# Mutating a nanobody against a DUF551 protein

The target is a DUF551 domain-containing protein from Eubacteriales.

Target sequence: MKTVKDAPAVAAAPEWISVKEKLPKDDGYNGTVLATDGSIVITAPSSSVTIDGAITHWMSLPEPPKEKE

Starting nanobody, numbered sequentially rather than by an antibody scheme: QVQLVESGGGLVQAGGSLRLSCAVSGRTDSVIAMGWFRQAPGKEREFVAGIVLRMRYTYVADSAKGRFTISRDNAKNSVYLQMDSLKPEDTALYYCAANVGSLVIDLMDEDDYNYWGQGTQVTVSS

Backbone model:
Amino acid sequence: MKTVKDAPAVAAAPEWISVKEKLPKDDGYNGTVLATDGSIVITAPSSSVTIDGAITHWMSLPEPPKEKE
Amino acid sequence: QVQLVESGGGLVQAGGSLRLSCAVSGRTDSVIAMGWFRQAPGKEREFVAGIVLRMRYTYVADSAKGRFTISRDNAKNSVYLQMDSLKPEDTALYYCAANVGSLVIDLMDEDDYNYWGQGTQVTVSS
């Protein structure tokens, strides 16, 4: 029986990731992301996030809140 | 207020091309994003292509990727949908839509668009 007991409950605030540091495809992520130019935020397919566009930062969607047990 | 007027629809044979235009008037500096949607008879309205004006971000639905291109002309306050390699399945009423005032936008969600044009008919014959 294995539990991931030492993994912290992920309570860290989501952080914007610079497209200069990493793109969603670099993690193999294929889904919807939040993307921004610093003034507005859009939902976009991860494949749309590129270095040479106007998008400067992205992040994956936050996980839903965990239910208390 | 923002007003949207589509033009450029018509009858075309399969394999042909059309260019739809959406002229934007009124408080055009308040427009954040524009989208093209279409509705065939008896079907739900579906997203075709969208653009976030400040970000120069565009996205085209998978059914139209490689065939349709969305673009803008800032000087004329217009957004275009270039439709190439048209198929009978593309027959629909095409709507232009605009988002004004949002800070968070899903281009593919029609509920995020608060202004709509009247639609322009595209008919593709085989």

All structures and binding changes here are computed predictions, unconfirmed by measurement.

## CDR2 and position 103 of CDR3

I only have budget for variants predicted to improve binding. Does R54D/R56Q/L103K qualify?

Result: It doesn't; predicted binding is flat. The binder loses two positive charges in CDR2 and gains one in CDR3. Neither design can be placed reliably on the target, and the start remains the reference.

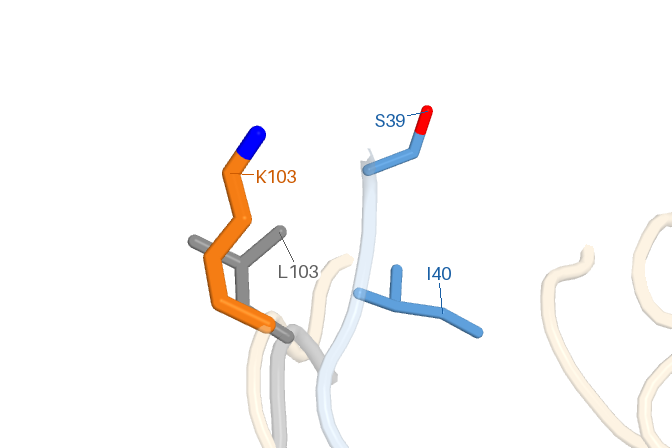
L103K near target S39 and I40, with the old side chain gray, the new one orange and target residues blue. These views use one predicted model apiece and draw its polar contacts as dashes; some don't hold up in repeat predictions, and the text doesn't count them.

Would M55E/Y59S/L103D be predicted to bind less well than the reference?

Result: Yes, less well. Three largely hydrophobic binder side chains become acidic or small and polar. With no dependable pose, contacts cannot explain the decline.

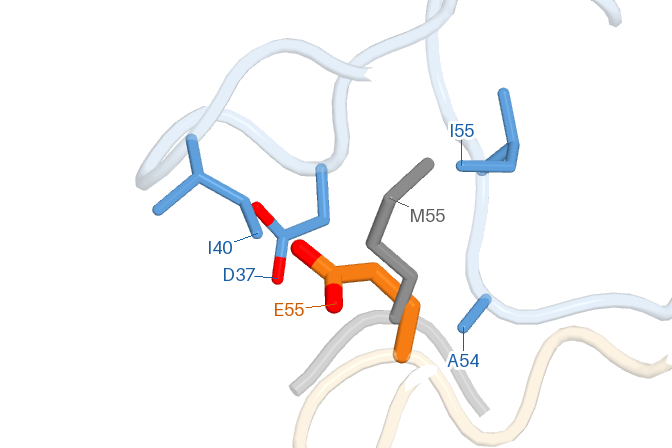
M55E near target D37, I40, A54 and I55, with the old binder laid onto the new pose.

Should I expect R56G/L103R to leave binding intact, or change it?

Result: Expect a change for the better; this becomes the reference. A credible pose emerges, with binder G56 grazing target A54 and binder R103 making a backbone hydrogen bond to target V41. That bond does not use the arginine side chain, and either mutation could be responsible.

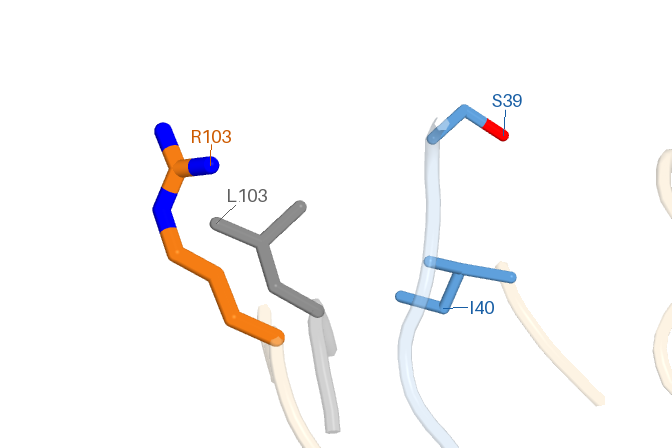
L103R near target S39 and I40.

Does D29S/L53W/R103L qualify as a predicted improvement?

Result: It doesn't; modelled binding goes down. Binder D29 and L53 have no stable target contacts in the reference, while R103 bonds to target V41. Restoring leucine alongside these other mutations leaves the pose uncertain.

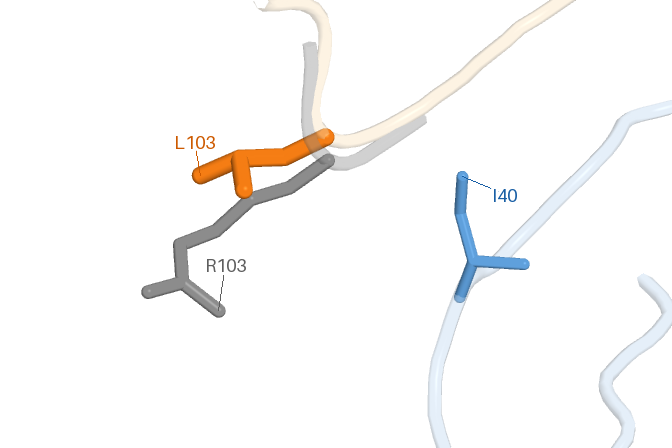
R103L near target I40.

Would Y57F/R103Y be expected to bind less well than the reference?

Result: Yes, less well. Binder Y57 rests against target I42, S48 and I55 and hydrogen-bonds to S48. Phenylalanine lacks the hydroxyl, a possible cost, but R103 changes too and no reliable pose remains.

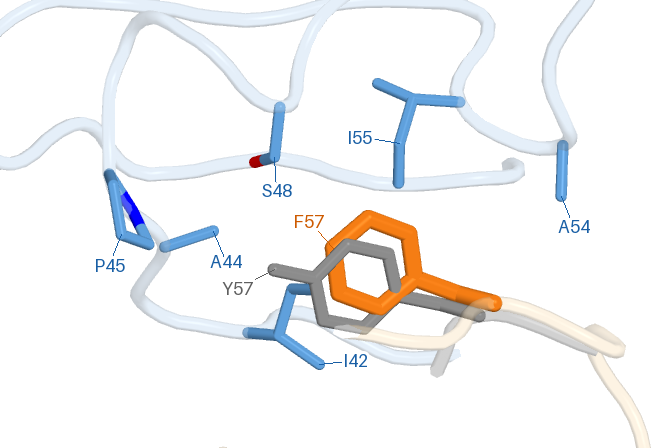
Y57F near target I42, S48 and I55.

Should I expect I32K/M55I/R103Q to preserve binding, or change it?

Result: Expect a large change for the worse. Binder I32, in CDR1, contacts target I40, while binder M55 nestles among target T36, D37, I40, I42, A54 and I55. A charge beside isoleucine, or a branched replacement for flexible methionine, may fit poorly, though the variant's placement is unresolved.

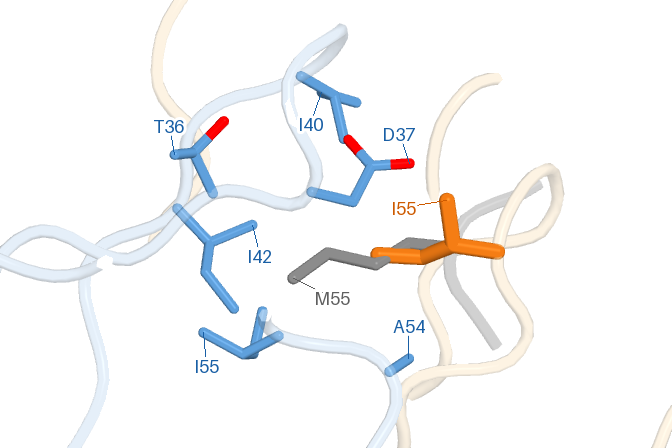
M55I among target T36, D37, I40, I42, A54 and I55.

## CDR3 and the target strand

Does V52L/Y59F/V104A earn a place in my budget?

Result: It doesn't; predicted binding falls sharply. Binder V52 skims target I40 and I42, binder Y59 meets target P45, and binder V104 meets target V41. Leucine may crowd its site and alanine underfill its own, but there is no trustworthy pose to check.

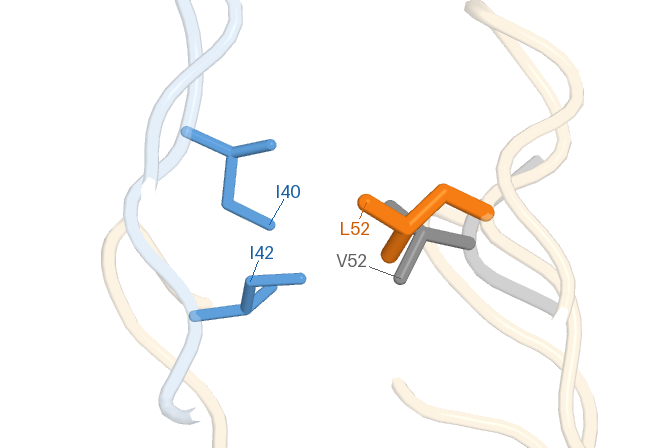
V52L near target I40 and I42.

Would G56E/I105F be predicted to bind less well than the reference?

Result: Yes, less well. Binder I105 touches target I40 and pairs its backbone with target V41 and T43, as neighbouring β-strands do. A bulky ring could disturb that pairing, or glutamate could sit badly beside target A54. The pose becomes uncertain.

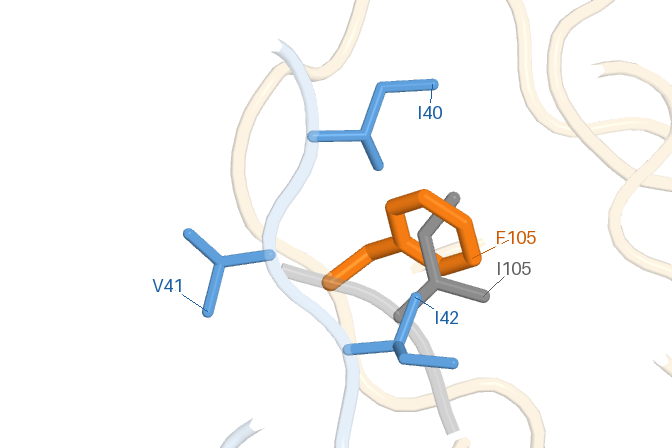
I105F near target I40, V41 and I42.

Should I expect V104P/M108F/D111G to leave binding intact, or change it?

Result: Expect a change for the better; all three mutations enter the reference. Binder P104 keeps valine's contact with target V41, and binder F108 reaches target P45, which methionine does not steadily do. Aromatic rings often stack well on proline, so this may contribute. Binder position 111 still has no stable contact. Elsewhere, binder V52 settles against target I40, and binder R103 loses its backbone bond.

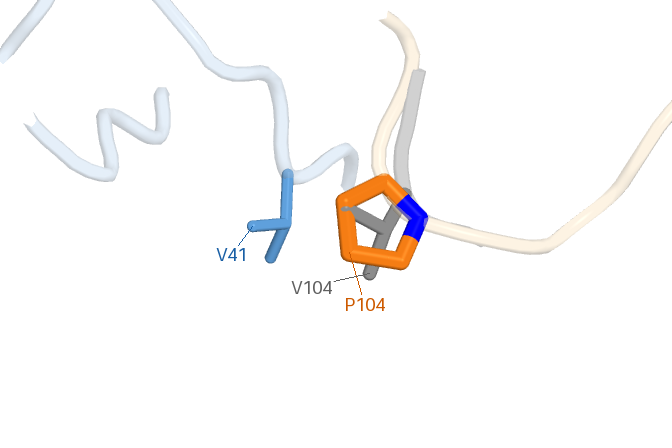
V104P beside target V41.

## The CDR2 patch and its CDR3 neighbours

Does R54A/G56F/Y59G qualify as a predicted improvement?

Result: It doesn't; modelled binding drops steeply. Binder R54 and G56 only brush target I40 and A54, but binder Y59 lies against target P45 and S48. Removing that ring may help explain why no clear pose survives.

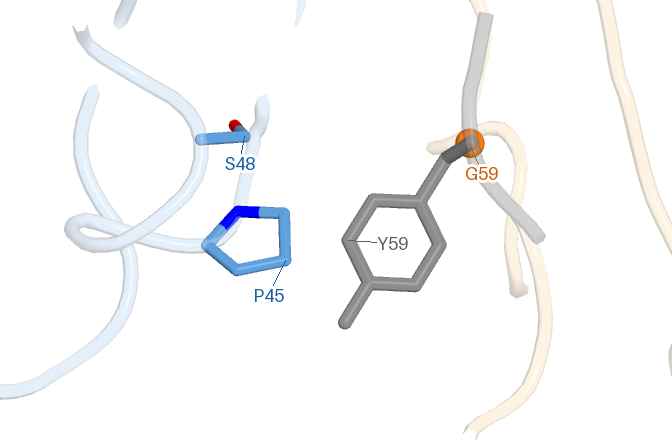
Y59G near target P45 and S48, laid onto the reference pose.

Would M55Y/P104N/I105W be expected to bind less well than the reference?

Result: Yes, far less well. Large aromatics replace binder M55 in its broad patch and binder I105 beside target I42, while polar asparagine replaces the proline against target V41. Crowding and poorer hydrophobic contact are plausible, although the new arrangement is unclear.

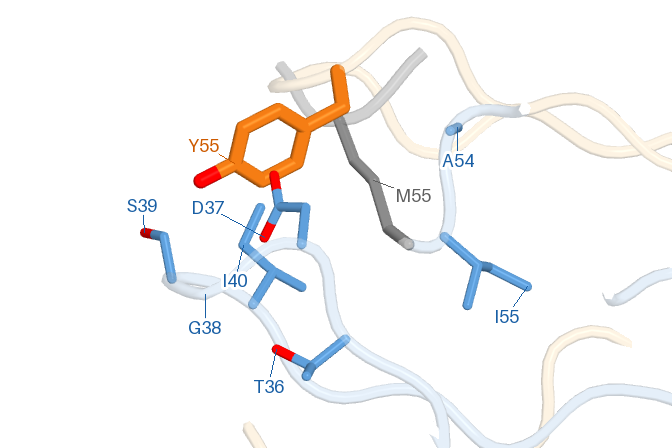
M55Y near target T36, D37, I40, A54 and I55, laid onto the reference pose.

Should I expect G56D/D106A/F108L to preserve binding, or change it?

Result: Expect a large change for the worse. The binder gains a charge beside target A54, loses one lightly touching target T43, and gives up the F108 ring at target P45. Any of these could be why the pose becomes unreliable.

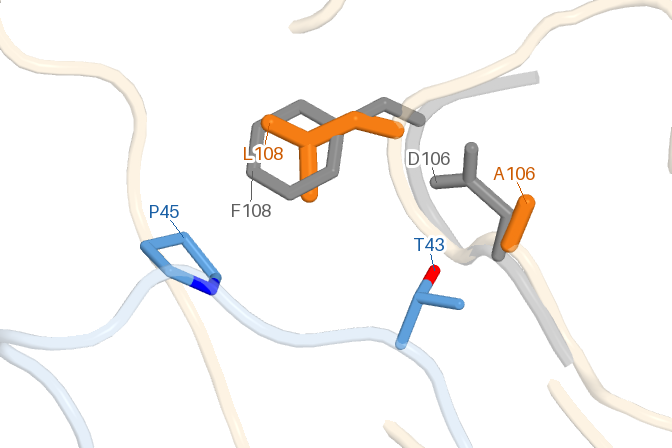
F108L and D106A near target T43 and P45.

Is M55A/G56A/I105E worth my budget?

Result: It isn't; predicted binding goes far down. Alanine is probably too short to span binder M55's patch, and I105E puts a charge where the binder meets hydrophobic target I42. The variant has no convincing placement.

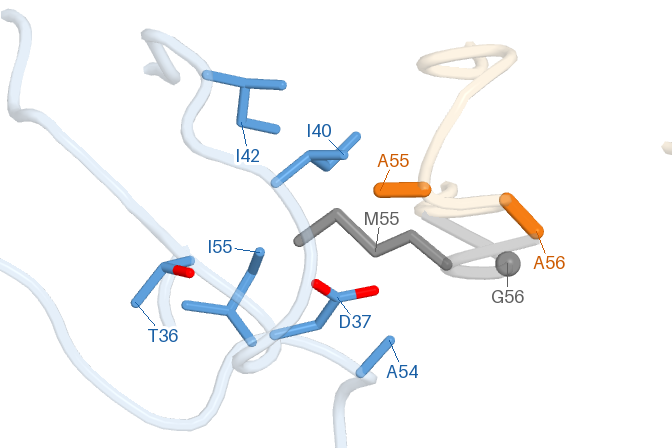
M55A and G56A near target T36, D37, I40, I42, A54 and I55.

Would Y59T/I105E/D106L be predicted to bind less well than the reference?

Result: Yes, far less well. The binder loses its ring against target P45 and S48, and its light polar contact with target T43. Glutamate favors strands less than isoleucine, so backbone pairing may also suffer, but the pose is too uncertain to tell.

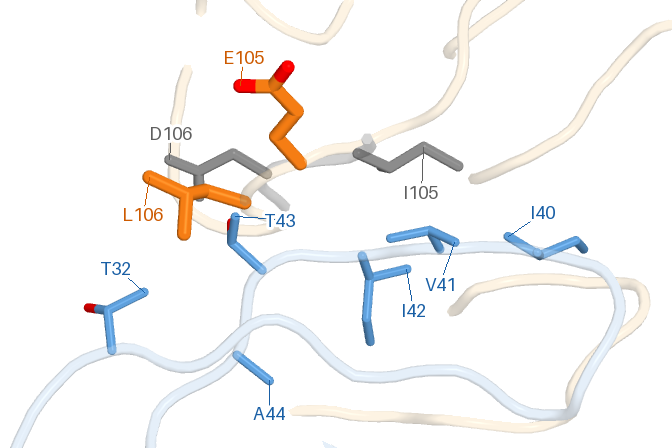
I105E and D106L near target V41, I42 and T43, laid onto the reference pose.

## CDR1 and the adjoining loops

Should I expect I32F/Y59F/P104G to leave binding intact, or change it?

Result: Expect a large change for the worse. The binder gains bulk near target I40, loses a hydroxyl near target S48, and trades the rigid proline on target V41 for glycine. A looser CDR3 is one possible reason the pose is lost.

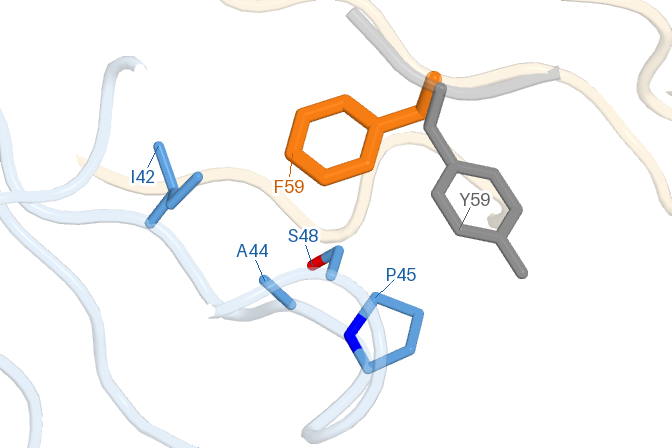
Y59F near target P45 and S48, laid onto the reference pose.

Does I32L/Y57I qualify as a predicted improvement?

Result: It doesn't; computed binding falls sharply. Binder I32 only grazes target I40, so suspicion falls more on Y57I, which removes the ring against target I42 and I55 and the hydroxyl available to target S48. No reliable pose confirms this.

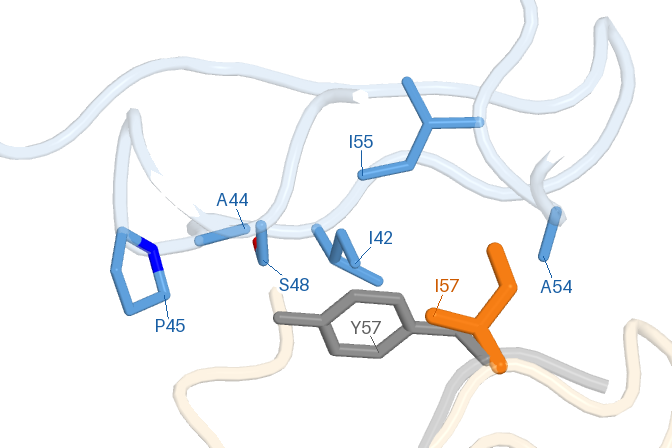
Y57I near target I42, S48 and I55, laid onto the reference pose.

Would I32P/M34V/D109N be expected to bind less well than the reference?

Result: No, it is predicted to bind far better and becomes the reference. None of the new residues steadily touches the target, and of the old ones only I32 brushes it. Instead, binder V52 shifts from target I40 to I42, binder M55 gains target I40, and binder P104 gains target L34. The mutations may act indirectly, by reshaping the loops.

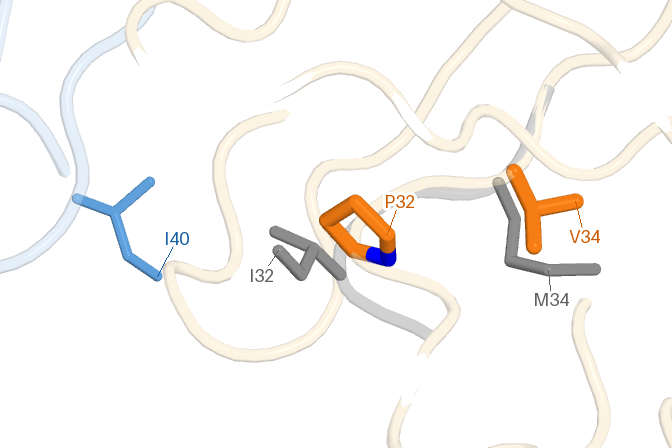
I32P and M34V, shown with target I40.

Should I expect R54G/G56Y to preserve binding, or change it?

Result: Expect a change for the worse. Binder position 54 still skims target I40, now also D37, and the new tyrosine only grazes target A54, as glycine does. Between them, binder M55 loses target T36 and I55, suggesting that its neighbours help position it.

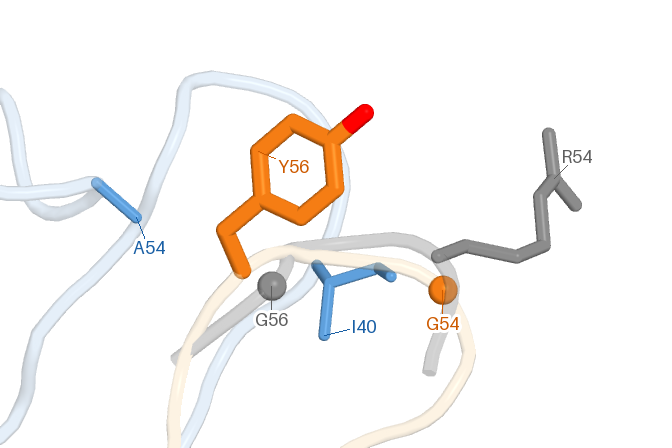
R54G and G56Y near target I40 and A54.

Does R54Y/P104A earn a place in my budget?

Result: It doesn't; predicted binding drops steeply. Binder R54 hardly meets target I40, whereas binder P104 fits against target L34, V41, I42 and T43. Alanine offers less surface and rigidity, a plausible cost, though the pose is unresolved and R54Y may share the blame.

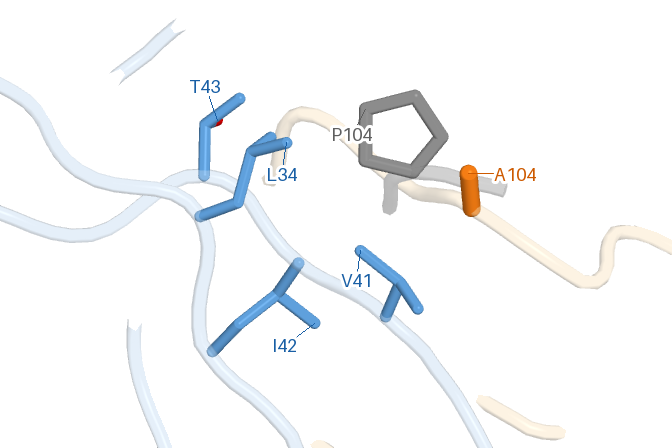
P104A near target L34, V41, I42 and T43.

## The whole interface

The best design carries I32P, M34V, R56G, L103R, V104P, M108F, D109N and D111G. It is predicted to bind far better than the start, with moderate confidence in its modelled interface.

Final sequence: QVQLVESGGGLVQAGGSLRLSCAVSGRTDSVPAVGWFRQAPGKEREFVAGIVLRMGYTYVADSAKGRFTISRDNAKNSVYLQMDSLKPEDTALYYCAANVGSRPIDLFNEGDYNYWGQGTQVTVSS

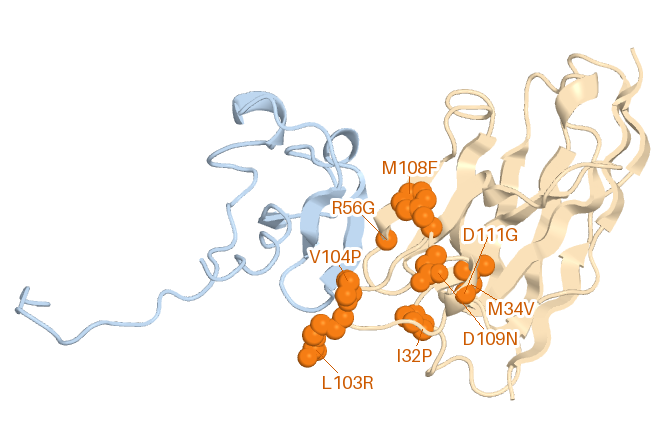
The final complex, with the target pale blue, the binder pale orange and side chains that differ from the start as orange spheres.

The predictions favor a binder that pairs with the target's strand and covers the hydrophobic surface around it. In CDR3, that means rigid P104 against target L34 and V41 to T43, strand-friendly I105 bonding through its backbone to target V41 and T43, polar D106 bonding to target T43, and aromatic F108 on target P45.

In CDR2, they favor compact V52 on target I42, flexible M55 across the patch around target I40 and I55, Y57 with its ring on target I42 and a hydrogen bond to target S48, and aromatic Y59 on target P45. Glycine at binder position 56 is favored too, as is the noncontacting combination of P32, V34 and N109.

On the binder, the predictions discourage replacing M55, removing either tyrosine's ring or hydroxyl, shrinking position 104, and putting a large aromatic or an acid at 105. Because every variant combines mutations, each single-position preference remains an inference.